# Changing an antibody Fv against a Parasutterella phage tail assembly protein

The target is a phage tail assembly protein from Parasutterella, possibly a single domain of it: MKYEFFKPYKFEDKEYSEIELDLDGLRGSDIESAMIQVEDLTKMGQRIPTAASWKFLAARASKLPVEFFTNLPARDWLKLSGIVSPFFDS

The starting Fv, numbered sequentially along each chain: VH: QVQLVESGGGVVQPGRSLRLSCAASGFTISKYAMHWVRQAPGKGLEWVAVMLARFGLTDYVDSVKGRFTISRDNSKNTLYLQMNRLRAEDTAVYYCARAEPDSPFPDEDLPVYAIGVWGQGTTVTVSS VL: DIQMTQSPSSLSASVGDRVTITCRASQGIDFYLGWYQQKPGKAPKRLIYAAIFLQSGVPSRFSGSGSGTEFTLTISSVQPEDFVTYYCLQDYYYPLTFGGGTKVEIK

Structure prediction before any mutation:
Amino acid sequence: MKYEFFKPYKFEDKEYSEIELDLDGLRGSDIESAMIQVEDLTKMGQRIPTAASWKFLAARASKLPVEFFTNLPARDWLKLSGIVSPFFDS
Amino acid sequence: QVQLVESGGGVVQPGRSLRLSCAASGFTISKYAMHWVRQAPGKGLEWVAVMLARFGLTDYVDSVKGRFTISRDNSKNTLYLQMNRLRAEDTAVYYCARAEPDSPFPDEDLPVYAIGVWGQGTTVTVSS
Amino acid sequence: DIQMTQSPSSLSASVGDRVTITCRASQGIDFYLGWYQQKPGKAPKRLIYAAIFLQSGVPSRFSGSGSGTEFTLTISSVQPEDFVTYYCLQDYYYPLTFGGGTKVEIK
């Protein structure tokens, strides 16, 4: 899908008005990898995913670095977190 | 009208058990992450446990693992906290809480954020 | 576990003062921070969600700022009903953890 920013977003000297998220192309291994990036593997007994995992999954779906999503303006952060987070709270 | 009502608190001796209930109304309990939070007398807030919406996955603060069990009965729209082997340090007001979506965007509820709706609490006192 | 350091633990203010309360996270938590108000004998009430967004029905004198590790709750002009206790909560990673609280007292 395409996501359009509220205002052009500058990241690493490039300006973005939109990005492409390939959410339909995600595999179970992508979801697992995103969860691992948030949680310490040594503590994975009954540890559960959090919505915070969304930025690692978004990075995989867009082929952008996770810092792209960490540094979003708050309104875009909120919107993008809402689009991606349902993959973890199913 | 969204409402959470806790019950089942009381005075018990160390080593005994209690089961707390949280009756939910105005929403379907299995559609939201549900939490228990406690507050010892004169102290701050401490998160105790969560049960996630869809698959009912759970997690606990380390001090209660193996002793407390969060559960729900969807037919009664009720959340439970089974508290076994109670200790004096478990003395607190126990709150049931629900995730509450909100959004600055018109006509949108964004992803579930942690605790936003609280019950009135039920008091548990563990003393000899 | 993520430690939330809330400061100050208490403060004194007069009606109309600007009040600032700070929480610091032991690691980055993005915007996964809420601010709560608790009146004596009552359940907490959420004021701010996602670090910066005002909960519906909360007066606009409350605002939140920050992301990552440093977060601030500001009351632009303290009212008589605001002399109560405030907590931050991180919901980035389980276990969820509250700050130690800030009691705002009338001078």

Every structure and outcome here is predicted by a model, and none has been measured.

## Round 1

Problem: Heavy Leu52 and light Tyr94 both rest against target Ile48, and the tyrosine also meets target Thr50 and hydrogen-bonds through its backbone to target Arg47. What follows from heavy p.Leu52Ile / light p.Tyr94Arg?

Solution: The pair comes out behind in the prediction, so the starting design remains the incumbent, the best so far. No reliable pose emerges. Arginine may be unwelcome near target Arg47, but neither change is tested alone.

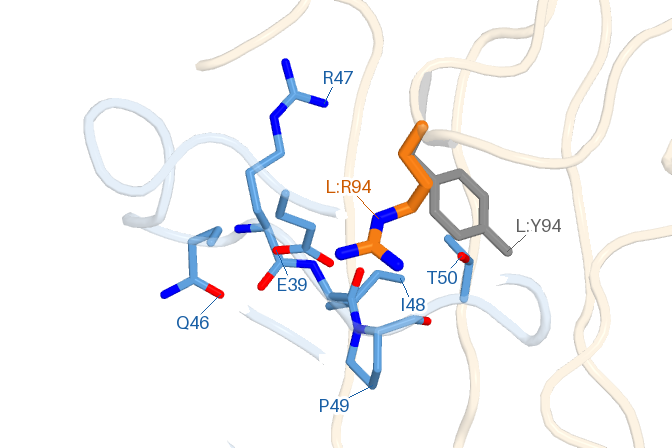
Light p.Tyr94Arg overlaid on the incumbent's pose, with the old side chain gray, the new one orange, and target residues including Arg47, Ile48 and Thr50 blue. The close-ups each come from a single predicted structure, whose polar contacts are dashed; the description keeps to bonds found in a majority of the models.

## Round 2

Problem: Light Pro95 only grazes target Arg47. How does light p.Pro95Leu fare?

Solution: The modelled interaction gets weaker, and proline stays. The variant cannot be placed with confidence. With so little contact to lose, the cost may lie in the loop shape that proline supports.

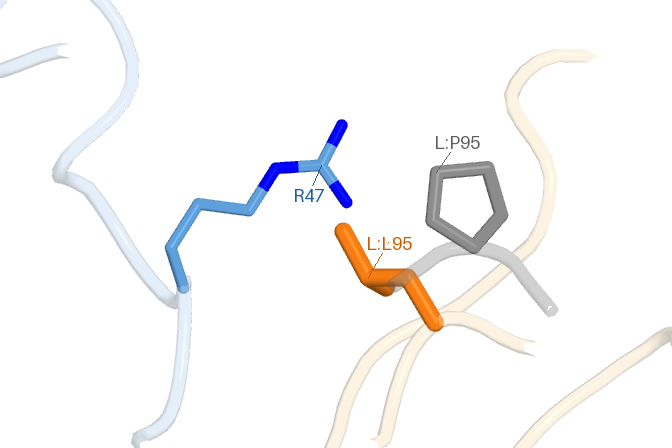
Light p.Pro95Leu overlaid on the incumbent's pose, beside target Arg47.

## Round 3

Problem: Heavy Leu57, in CDR-H2, lies against target Ile48. What does heavy p.Leu57Met do?

Solution: The prediction is about level, and the incumbent stands. Methionine keeps target Ile48 and reaches Pro49 as well, but the added contact brings no evident benefit.

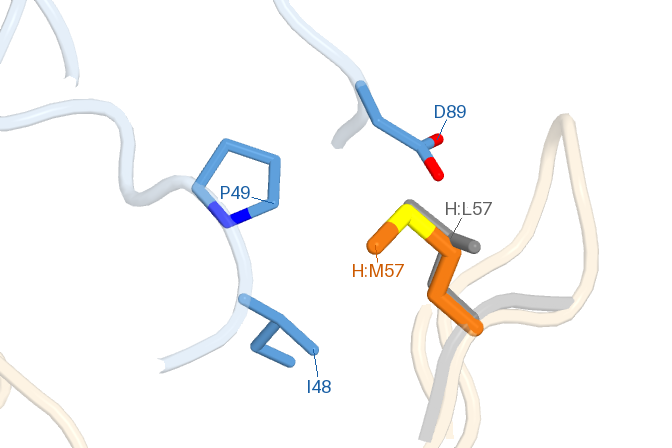
Heavy p.Leu57Met with target Ile48, Pro49 and Asp89.

## Round 4

Problem: Light Phe31, in CDR-L1, sits against target Ala74 and Trp77. Where does light p.Phe31Ile leave the design?

Solution: It comes out behind in the prediction and is dropped. Its pose is uncertain, but a smaller, branched side chain plausibly covers this nonpolar patch less well than a flat ring.

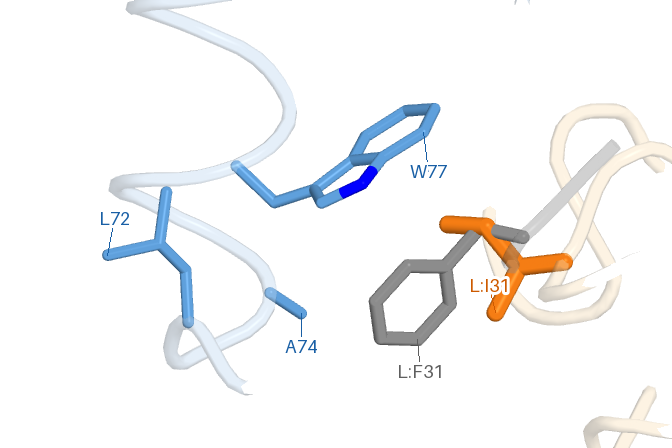
Light p.Phe31Ile with target Leu72, Ala74 and Trp77.

## Round 5

Problem: Light Phe53, in CDR-L2, contacts Ala74 and Leu78 on a target helix. What is the effect of light p.Phe53Ile?

Solution: A weaker modelled interaction leaves the incumbent in place. There is no dependable pose to inspect, though isoleucine may be too short to span two residues a helical turn apart.

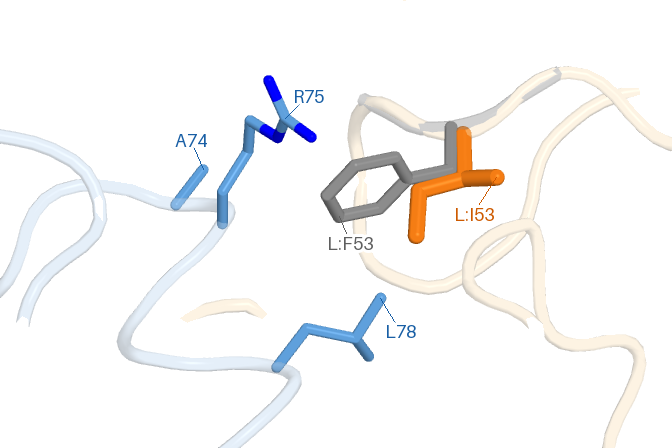
Light p.Phe53Ile overlaid on the incumbent's pose, with target Ala74, Arg75 and Leu78.

## Round 6

Problem: Light Phe53 still lies on target Ala74 and Leu78. What about light p.Phe53Trp?

Solution: This change comes out ahead in the prediction and enters the incumbent. Tryptophan keeps both contacts and adds target Arg75, while heavy Leu52 picks up target Ser90. The broader ring probably covers more of the helix, including the nonpolar stretch of the arginine side chain.

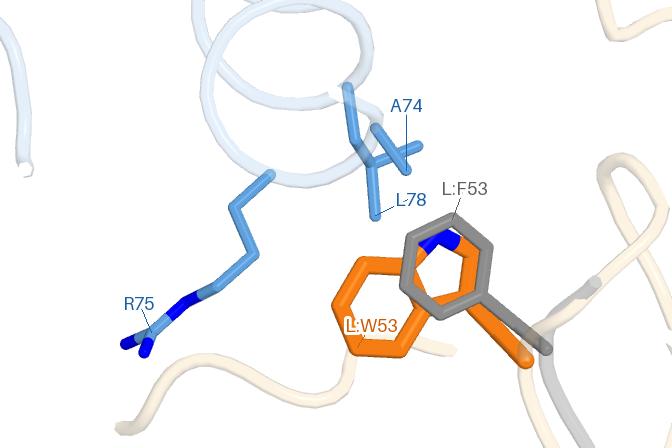
Light p.Phe53Trp with target Ala74, Arg75 and Leu78.

## Round 7

Problem: With light Trp53 in place, heavy Leu57 still touches target Ile48. How does heavy p.Leu57Met compare now?

Solution: It falls behind in the prediction, and leucine is kept. Methionine again reaches target Ile48 and Pro49, so these contacts do not explain the difference from round 3. In neither background does the longer reach help.

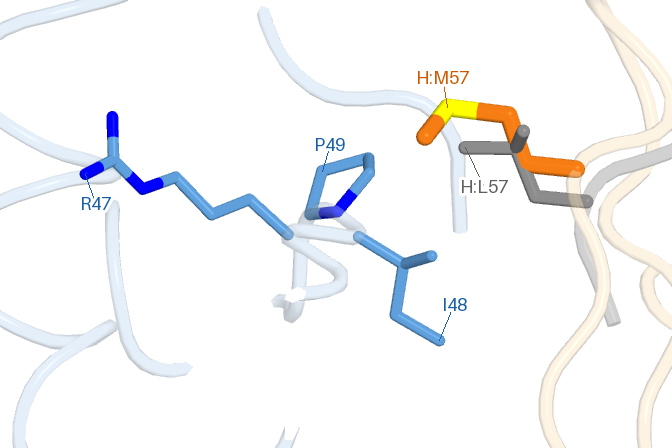
Heavy p.Leu57Met with target Arg47, Ile48 and Pro49.

## Round 8

Problem: Light Asp30 forms a salt bridge with target Lys55 and leans on target Trp77. What happens with light p.Asp30Ser?

Solution: The modelled interaction gets much weaker, and the change is discarded. No trustworthy pose results. Serine is neutral, so the likely cost is the loss of charge pairing with the lysine.

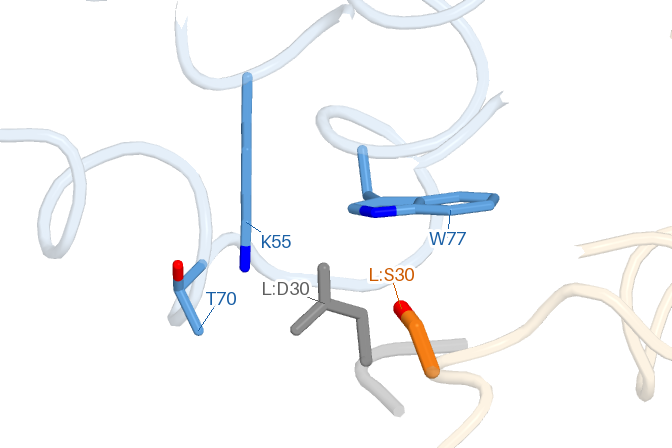
Light p.Asp30Ser with target Lys55, Thr70 and Trp77.

## Round 9

Problem: Heavy Pro111, in CDR-H3, rests on target Gly82. What comes of heavy p.Pro111Ile?

Solution: The variant lands far behind in the prediction, and the incumbent holds. Its placement on the target is unresolved. Proline restricts the backbone and may keep this long loop in a shape that fits the target helix.

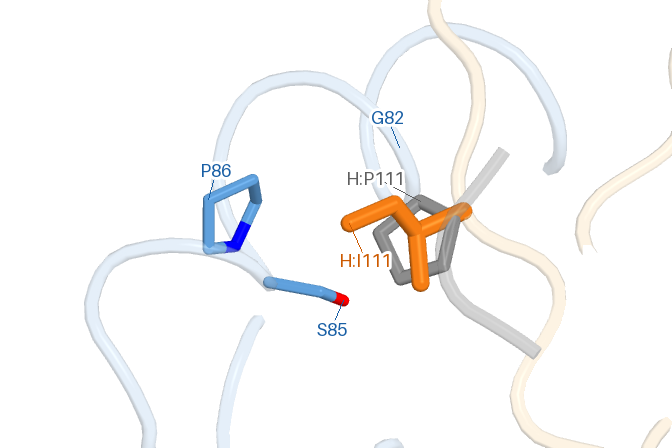
Heavy p.Pro111Ile with target Gly82, Ser85 and Pro86.

## Round 10

Problem: Heavy Asp109 has no lasting target contact, while light Tyr32 touches target Ala52 and Trp77 and hydrogen-bonds to target Trp54. How does heavy p.Asp109Pro / light p.Tyr32Ser fare?

Solution: The pair comes out far ahead in the prediction, and both changes are carried forward. Heavy Pro109 merely brushes target Gly82, as light Ser32 does target Ala51 and Trp77. Elsewhere, heavy Leu52 gains target Pro49, heavy Tyr113 gains target Thr50, and light Asp30 hydrogen-bonds to target Trp77. Target Arg47 loses its packing and salt bridge with heavy Asp59 and its hydrogen bond with the heavy Tyr60 backbone.

Proline may stiffen CDR-H3, and the small serine may let the partners settle differently, but the credit cannot be divided between them.

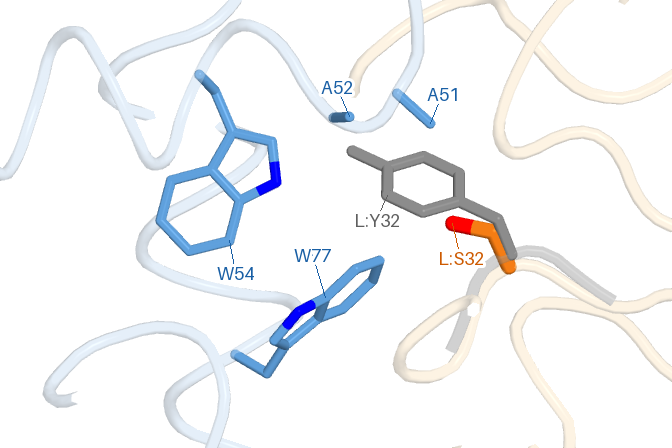
Light p.Tyr32Ser with target Ala51, Ala52, Trp54 and Trp77.

## Round 11

Problem: Light Tyr93, in CDR-L3, lies against target Val38 and Thr50. What does light p.Tyr93Ile do?

Solution: The modelled interaction gets stronger, giving a new incumbent. Isoleucine contacts target Thr42 instead. A compact nonpolar side chain may fit beside this helix more easily than a long phenol group.

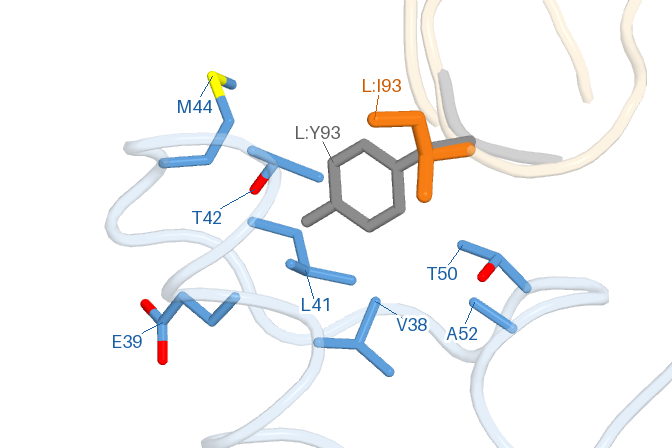
Light p.Tyr93Ile with target residues including Val38, Thr42, Met44 and Thr50.

## Round 12

Problem: Heavy Pro101, in CDR-H3, makes no consistent contact with the target. What follows from heavy p.Pro101Arg?

Solution: The prediction is essentially unchanged, so proline remains. Arginine finds no steady partner either, which suggests that this position contributes little to the interface.

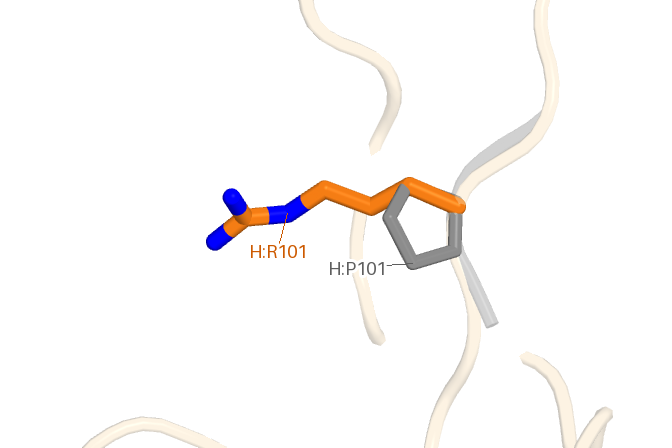
Heavy p.Pro101Arg, with no target residue close enough to draw.

## Round 13

Problem: Light Asp91, in CDR-L3, just skims target Ala51. How does light p.Asp91Val compare?

Solution: Valine comes out ahead in the prediction and joins the incumbent. It too only skims target Ala51. Heavy Asp59 now meets target Ile48, light Ile2 meets target Met44, and light Gln27 hydrogen-bonds to the target Thr42 backbone. Heavy Leu52 loses target Pro49, light Phe31 loses target Pro73, and light Asp30 loses its hydrogen bond to target Trp77.

The local contact does not explain the gain. Removing a charge with no target partner may make the site easier to bury.

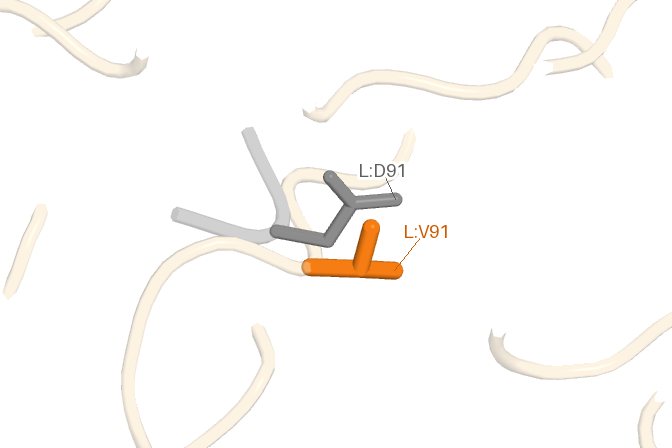
Light p.Asp91Val, with no target residue near enough to show.

## Round 14

Problem: Heavy Pro111 now makes only glancing contact with target Gly82. What is the effect of heavy p.Pro111His?

Solution: The modelled interaction weakens, and the incumbent is retained. Histidine has no stable target contact. The salt bridge from heavy Glu108 to target Lys79 disappears, as do the new light Ile2 contact and light Gln27 hydrogen bond. In exchange, heavy Leu52, light Phe31 and light Tyr92 gain target Pro49, Pro73 and Lys55, respectively. As in round 9, proline seems to matter for the shape of the loop.

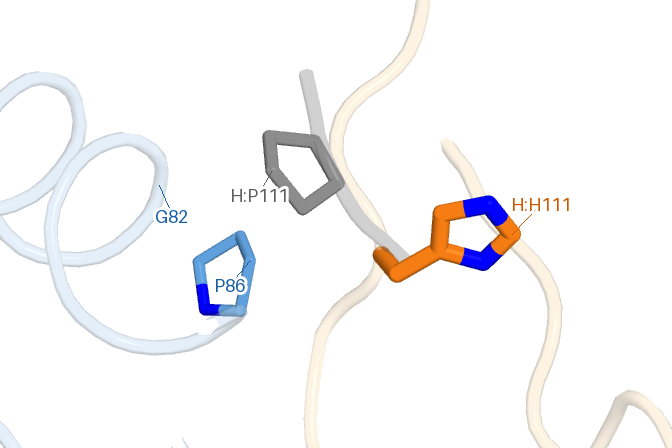
Heavy p.Pro111His with target Gly82 and Pro86.

## Round 15

Problem: Light Asp30 lies against target Lys55 and Trp77, salt-bridged to the lysine. What happens with light p.Asp30Asn?

Solution: The design comes out far behind in the prediction, so aspartate stays. Asparagine keeps target Trp77 and hydrogen-bonds to the target Thr70 backbone, but loses the lysine. Also gone are the heavy Glu108 salt bridge and the contacts of heavy Phe105 with target Phe6 and light Ile2 with target Met44. Since asparagine has nearly the shape of aspartate, this result and round 8 both point to the negative charge.

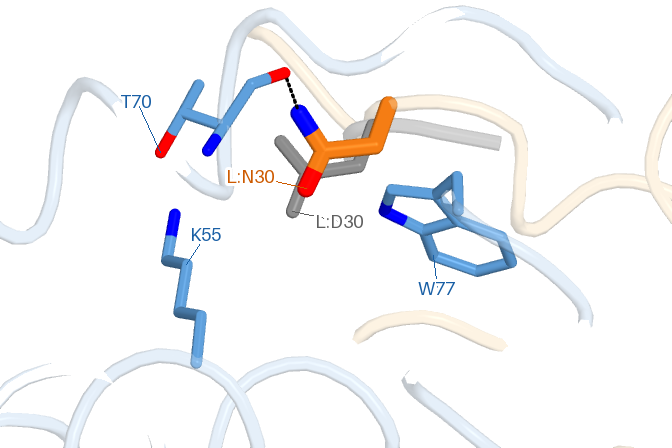
Light p.Asp30Asn with target Lys55, Thr70 and Trp77.

## The final design and what the target wants

The best design is the incumbent from round 13, which comes out far ahead of the start and has a confidently predicted interface. It carries heavy p.Asp109Pro / light p.Tyr32Ser / light p.Phe53Trp / light p.Asp91Val / light p.Tyr93Ile.

Its sequence: VH: QVQLVESGGGVVQPGRSLRLSCAASGFTISKYAMHWVRQAPGKGLEWVAVMLARFGLTDYVDSVKGRFTISRDNSKNTLYLQMNRLRAEDTAVYYCARAEPDSPFPDEPLPVYAIGVWGQGTTVTVSS VL: DIQMTQSPSSLSASVGDRVTITCRASQGIDFSLGWYQQKPGKAPKRLIYAAIWLQSGVPSRFSGSGSGTEFTLTISSVQPEDFVTYYCLQVYIYPLTFGGGTKVEIK

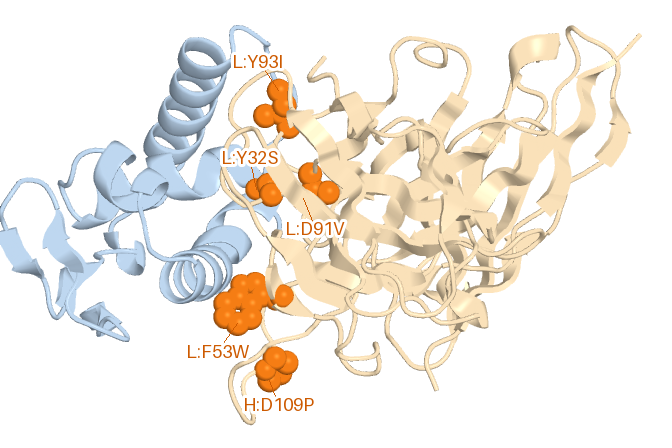
The whole final complex, with the target pale blue, the binder pale orange, and side chains that differ from the start as orange spheres.

The predictions favor aromatic cover for the target helix from Ala74 to Lys79, supplied by light Phe31, light Trp53 and the untested heavy Phe105. They also favor acids facing the target's lysines: light Asp30 at target Lys55 and, on indirect evidence, heavy Glu108 at target Lys79.

Along the target stretch from Thr42 to Ala52, they favor a compact nonpolar residue at light 93. Heavy Leu52, heavy Leu57 and light Tyr94 surround target Ile48, while the light Tyr92 backbone hydrogen-bonds to target Thr50, Ala51 and Ala52. Where contact is faint, the preferences are valine at light 91, proline at heavy 111, and heavy Pro109 together with light Ser32.

Above all, the predictions argue against neutralizing light Asp30 or replacing heavy Pro111. They also disfavor isoleucine at light 31 or 53, leucine at light 95, and heavy Ile52 combined with light Arg94, and they offer no reward for methionine at heavy 57.